Q: How does a binder grip a mostly helical surface where nonpolar side chains lie among charged ones? The target is a bacterial protein-N(pi)-phosphohistidine--D-fructose phosphotransferase, and the design is a 76-residue minibinder.

Target sequence: MYIVCVAACPTGVAHTFMAAEALEITGKSRGHEIKVETQGSMGAENEITADDLARADGVIIAADVAINNKERFDGMLKLECSVADPIKFGEAVFEAIEQEINHG

Starting binder: SGGYFLEIIDLAIKAFDTGDYDELREKMAIELEYDPEQFDRDLKEAEKENYLEDDMFFIFFVFIQMKEMERKLAAR

A model of the two together, with the target as the first chain:
Amino acid sequence: MYIVCVAACPTGVAHTFMAAEALEITGKSRGHEIKVETQGSMGAENEITADDLARADGVIIAADVAINNKERFDGMLKLECSVADPIKFGEAVFEAIEQEINHG
Amino acid sequence: SGGYFLEIIDLAIKAFDTGDYDELREKMAIELEYDPEQFDRDLKEAEKENYLEDDMFFIFFVFIQMKEMERKLAAR
Repeated sequence: MYIVCVAACPTGVAHTFMAAEALEITGKSRGHEIKVETQGSMGAENEITADDLARADGVIIAADVAINNKERFDGMLKLECSVADPIKFGEAVFEAIEQEINHG
Repeated sequence: SGGYFLEIIDLAIKAFDTGDYDELREKMAIELEYDPEQFDRDLKEAEKENYLEDDMFFIFFVFIQMKEMERKLAAR
């Protein structure tokens, strides 16, 4: 599956980076192609493009704050969770979105 | 490989919940060559800096130590 993710948190860059690394490691270990955009005070890194969205099977939004440009995900299969969830409960996050993708 | 990252995070959560750091210390020693005596000193310093007040603070402390040890190993 191709799963695209956004990680964002207000308390500092570190939780965002931990979540991004956890998403990438867990998703790849489960056989997925993963792309993680991080959003912070210096703007976004590794931005999800329209081409990414055209081929993505699902979206994970792991955020403790409102993310920028969330409307680009309108109409897509998405899982919303806290920035901590991929870090502490990464397998459960992927099980949930996989069930939604495979259900369709 | 990336396999120890998630295992170390899981052991950090367990250590925070139980107050028993033996498994975390051992895993970090094996995977990252983290000296157990240095781990104990760093843990005492983390406690003074309030990293033990909250599970996400402690997970962040462990993450910092993991990245520091990875940097040291890569420099060899």

A: It has to cover groups such as target M18, A22 and I25 while accommodating the charges of E21 and K88. All structures and binding outcomes here are computed predictions, not measurements. Each variant is compared with the template, the best design so far.

Q: What do F63Y and I64L do in binder helix 4?

A: Together they are predicted to improve binding, and both enter the template. Y63 keeps the old ring's contact with target M18, while position 64 has no steady target partner either way. Binder L6 gains target A22, and binder I59 gains target M18. Neither mutation can be credited alone.

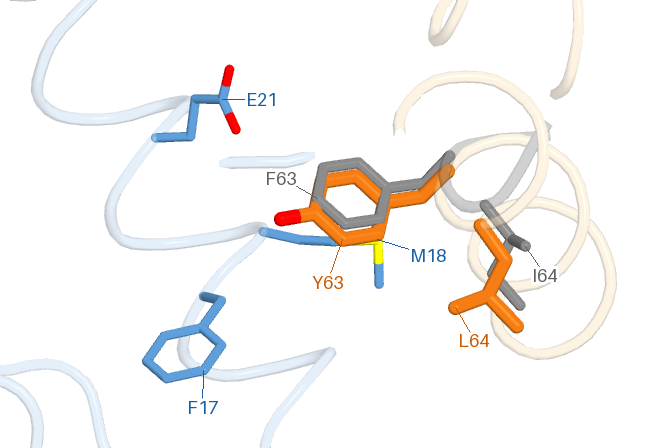
F63Y and I64L near target F17, M18 and E21, with old side chains gray, new ones orange and target residues blue. Here and below, any dashes link polar atoms that lie close in one sampled model; a bond that most other predictions lack is treated as absent in the text.

Q: And F5R, in helix 1?

A: It ranks far lower. F5 lies against target E21, A22 and I25, whereas the arginine variant cannot be placed reliably. A flexible, charged side chain probably covers that patch poorly.

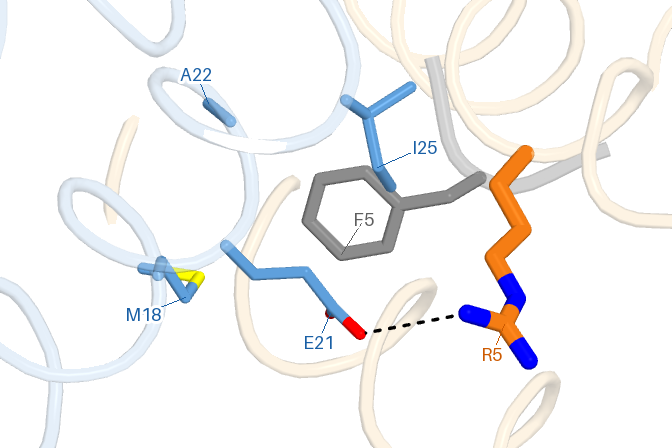
F5R beside target M18, E21, A22 and I25.

Q: What about F5Y?

A: It is predicted to diminish binding sharply on this template. Tyrosine keeps the ring's contacts and adds a hydrogen bond to the backbone of target M18, so the contacts don't explain the drop.

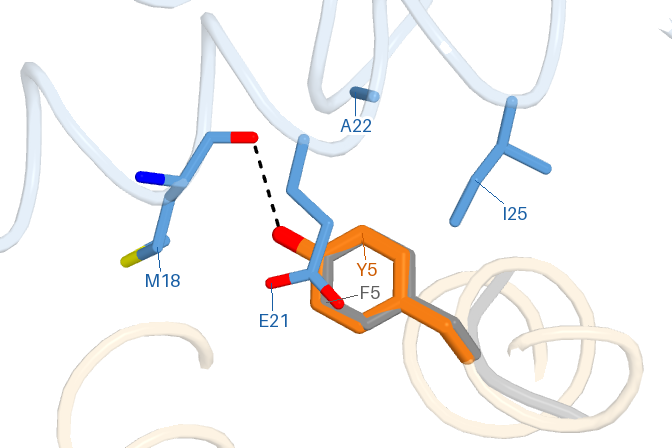
F5Y beside target M18, E21, A22 and I25.

Q: How does M56E fare in helix 4?

A: It is predicted to be very harmful. Methionine nestles against target H15, A84 and K88, and glutamate trades that for a salt bridge to K88. The charge pair apparently cannot repay the lost packing.

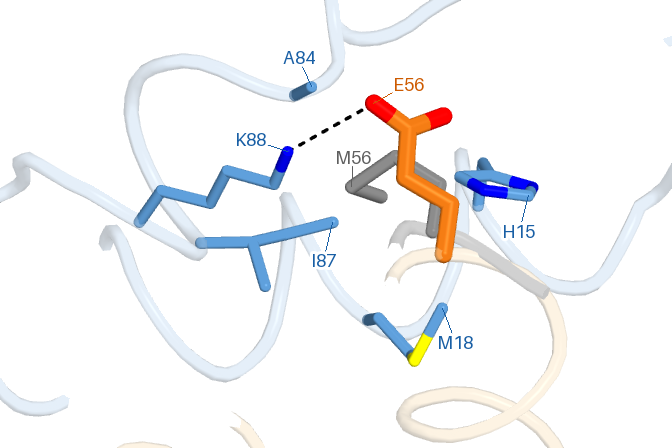
M56E among target H15, M18, A84, I87 and K88.

Q: And M56L with Y63H?

A: That variant ranks lower. L56 retains target H15 and A84 but exchanges K88 for I87, while H63 keeps target M18 and hydrogen-bonds to E21. Binder L6 loses target A22 and T26, and binder I59 loses target M18. Those losses may matter, but blame cannot be divided between the mutations.

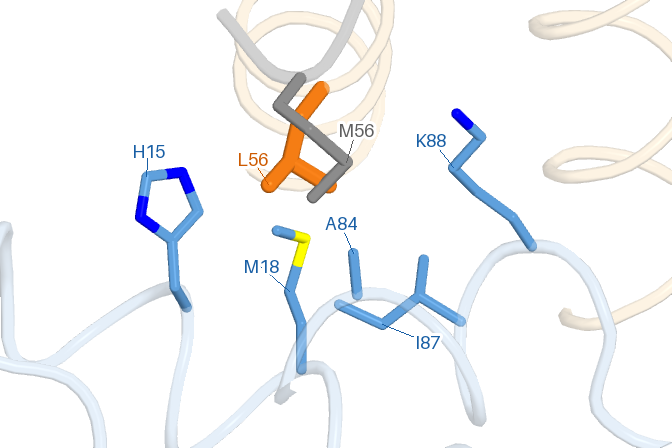
M56L among target H15, M18, A84, I87 and K88.

Q: What does I59M do, also in helix 4?

A: It is predicted to impair binding. The side chain keeps target K88 but shifts from M18 to I87. Elsewhere, binder F57 meets target H15, and hydrogen bonds link the binder's M56 backbone to target H15 and binder Y63 to target E21. Extra contacts evidently do not guarantee a higher rank.

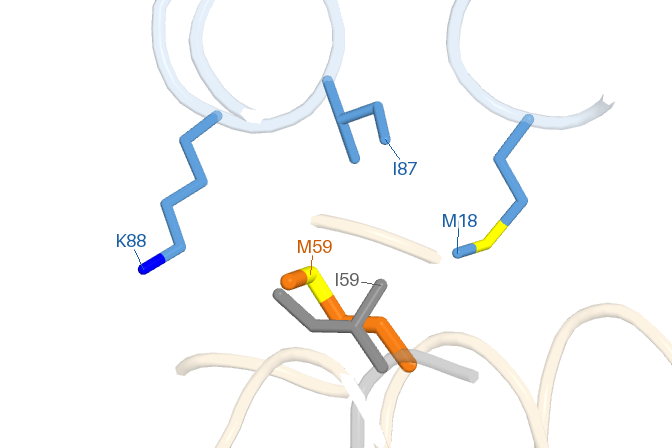
I59M near target M18, I87 and K88.

Q: And its neighbor, F60E?

A: This is predicted to boost binding and joins the template. Phenylalanine touches target A14 and M18; glutamate keeps A14, leaves M18, and rests against H15 with a hydrogen bond. A polar group may suit this spot beside the histidine better than a bulky hydrophobe.

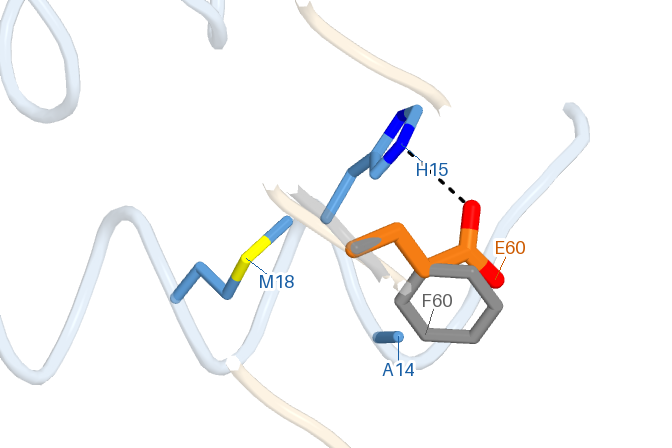
F60E near target A14, H15 and M18.

Q: What happens with I59L?

A: It ranks higher and is carried forward. Isoleucine contacts target M18 and K88, whereas leucine only grazes M18, I87 and K88. The binder's M56 backbone gains a hydrogen bond to target H15, while binder E60 loses its hold on that histidine. Leucine's shape may let the helix settle differently.

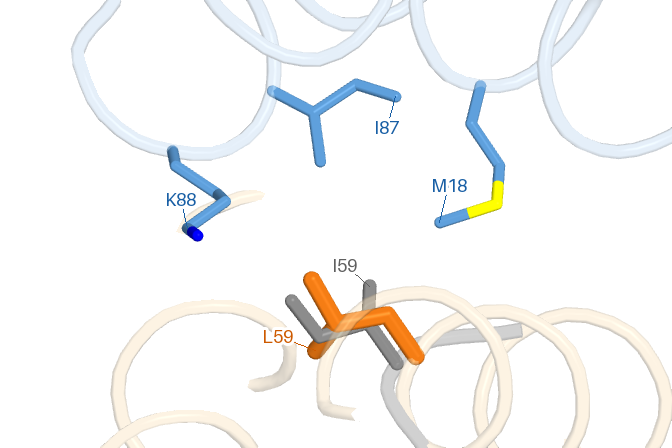
I59L near target M18, I87 and K88.

Q: How about F5I with M56D?

A: The pair is predicted to impair binding severely. I5 keeps target E21 and I25 but loses A22. D56 forms a salt bridge to target K88, giving up methionine's packing and the backbone bond to H15. New contacts from binder I9 and L59 apparently cannot compensate. This echoes M56E, though F5I may contribute.

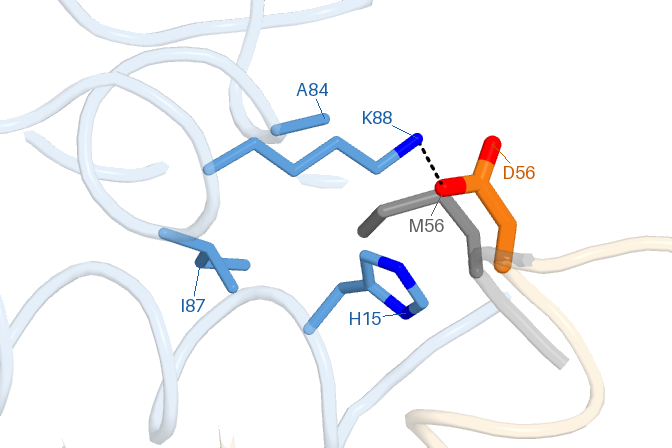
M56D among target H15, A84, I87 and K88.

Q: And D55Y with Y63L, both in helix 4?

A: They rank far lower. In the template, D55 forms a salt bridge with target K88, and Y63 now covers target A14, F17 and M18. The variant has no dependable bound arrangement; removing the charge, the ring or both could be responsible.

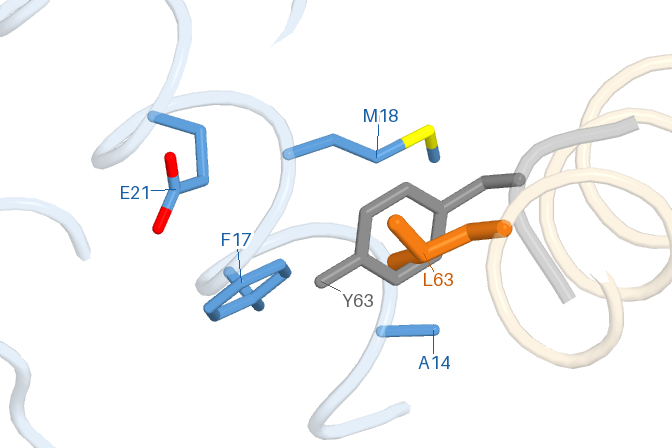
Y63L near target A14, F17, M18 and E21.

Q: What of L59K with E60A?

A: This combination is predicted to be very harmful. Its placement is too uncertain to read new contacts. Lysine might be repelled by target K88, which L59 skims, and alanine shortens the side chain that meets target A14.

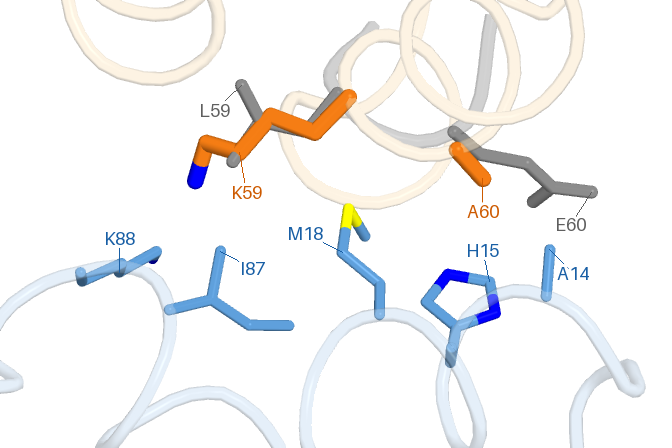
E60A and L59K near target A14, H15, M18, I87 and K88.

Q: And L6K, in helix 1, with Y63K?

A: They are predicted to diminish binding greatly, and no trustworthy complex emerges. L6 normally covers target A22 and I25, and Y63 covers target A14, F17 and M18. Both patches are nonpolar, so burying charge at either is plausibly costly.

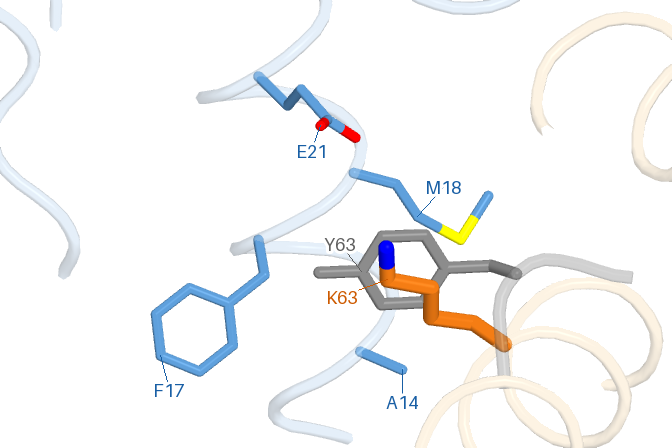
Y63K near target A14, F17, M18 and E21.

Q: What about binder G3E and Y21F?

A: They are predicted to be harmless, ranking about level, and the template stays. Position 3, in a loop, and position 21, in helix 2, make no lasting target contact before or after, which probably explains it.

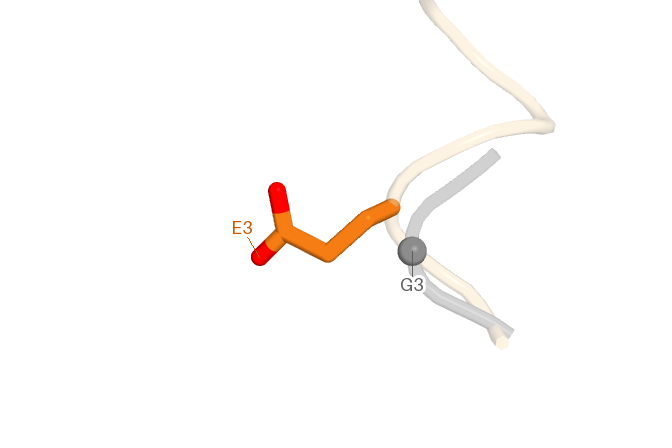
G3E, with no target residue close enough to draw.

Q: How does L59V compare?

A: It ranks lower. Valine contacts target M18 in place of leucine's light touches, binder M56 gains target I87, and binder E60 regains its contact and hydrogen bond with target H15. These gains don't explain the result. Valine and isoleucine both branch near the backbone, but unbranched methionine also falls short, so leucine's particular shape may matter.

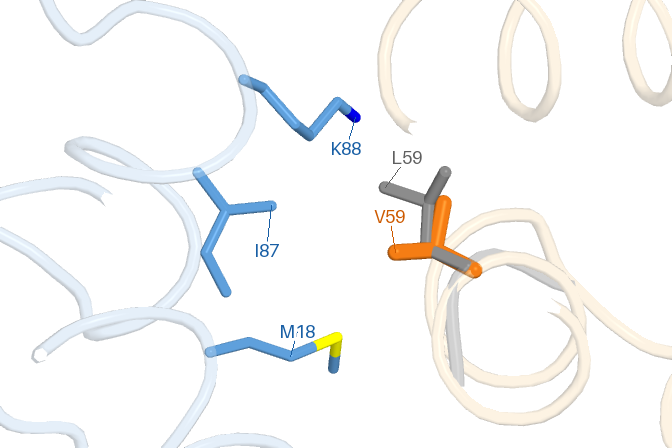
L59V near target M18, I87 and K88.

Q: And E60L?

A: It is predicted to be harmful. Leucine reaches target H15 and M18 as well as A14, and binder Y63 hydrogen-bonds to target E21. However, binder L6 loses target A22, and binder M56 stops packing against target H15. Like phenylalanine, a hydrophobe here may disturb the surrounding fit.

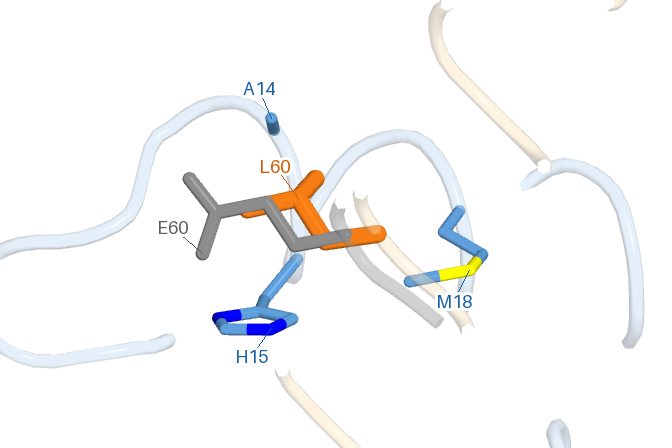
E60L near target A14, H15 and M18.

Q: What does F5Y do on the current template?

A: It ranks about the same, so F5 stays. Tyrosine again keeps target E21, A22 and I25 and bonds to the M18 backbone, and binder E60 regains its hydrogen bond to target H15. Given its large penalty on the earlier template, the mutation's effect seems to depend on the rest of the binder.

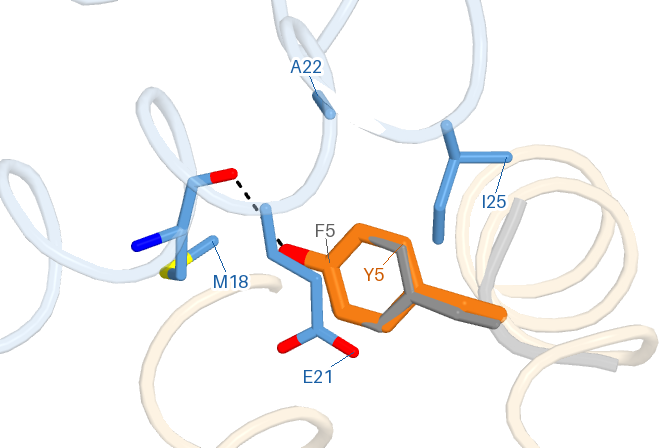
F5Y beside target M18, E21, A22 and I25.

Q: Which design ranks highest overall?

A: The one carrying I59L, F60E, F63Y and I64L. It ranks far higher than the start, with a confidently predicted interface.

Its sequence: SGGYFLEIIDLAIKAFDTGDYDELREKMAIELEYDPEQFDRDLKEAEKENYLEDDMFFLEFVYLQMKEMERKLAAR

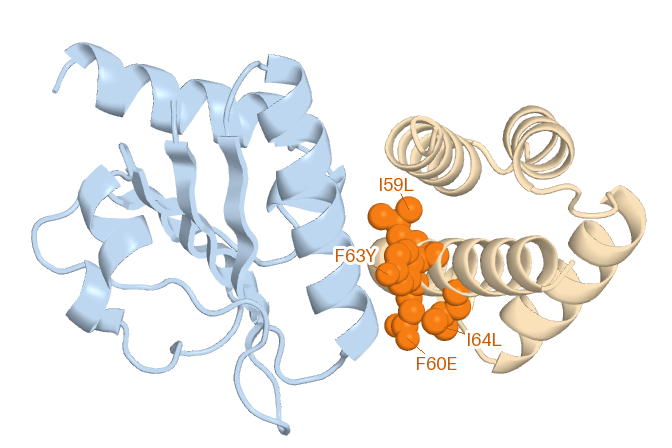
The final complex, with the target pale blue, the binder pale orange and side chains that differ from the start as orange spheres.

Q: So what does this target want from a binder?

A: The predictions favor nonpolar coverage flanked by salt bridges. From helix 1, aromatic F5 and aliphatic L6 cover target A22 and I25, while binder I13 meets target K88. From helix 4, M56 fits against target H15, A84 and K88, and the Y63 ring spans target A14, F17 and M18. Binder D55 and K67 pair with target K88 and E21, respectively, though no variant isolates either bridge. Among the residues tried, leucine is favored at binder position 59 and glutamate at 60.

The predictions disfavor arginine at binder position 5, acids at 56 and bulky hydrophobes at 60. Lysines at 6, 59 and 63 also look risky, though that evidence comes only from paired mutations. Overall, they favor preserving close nonpolar fit over trading it for another hydrogen bond or salt bridge.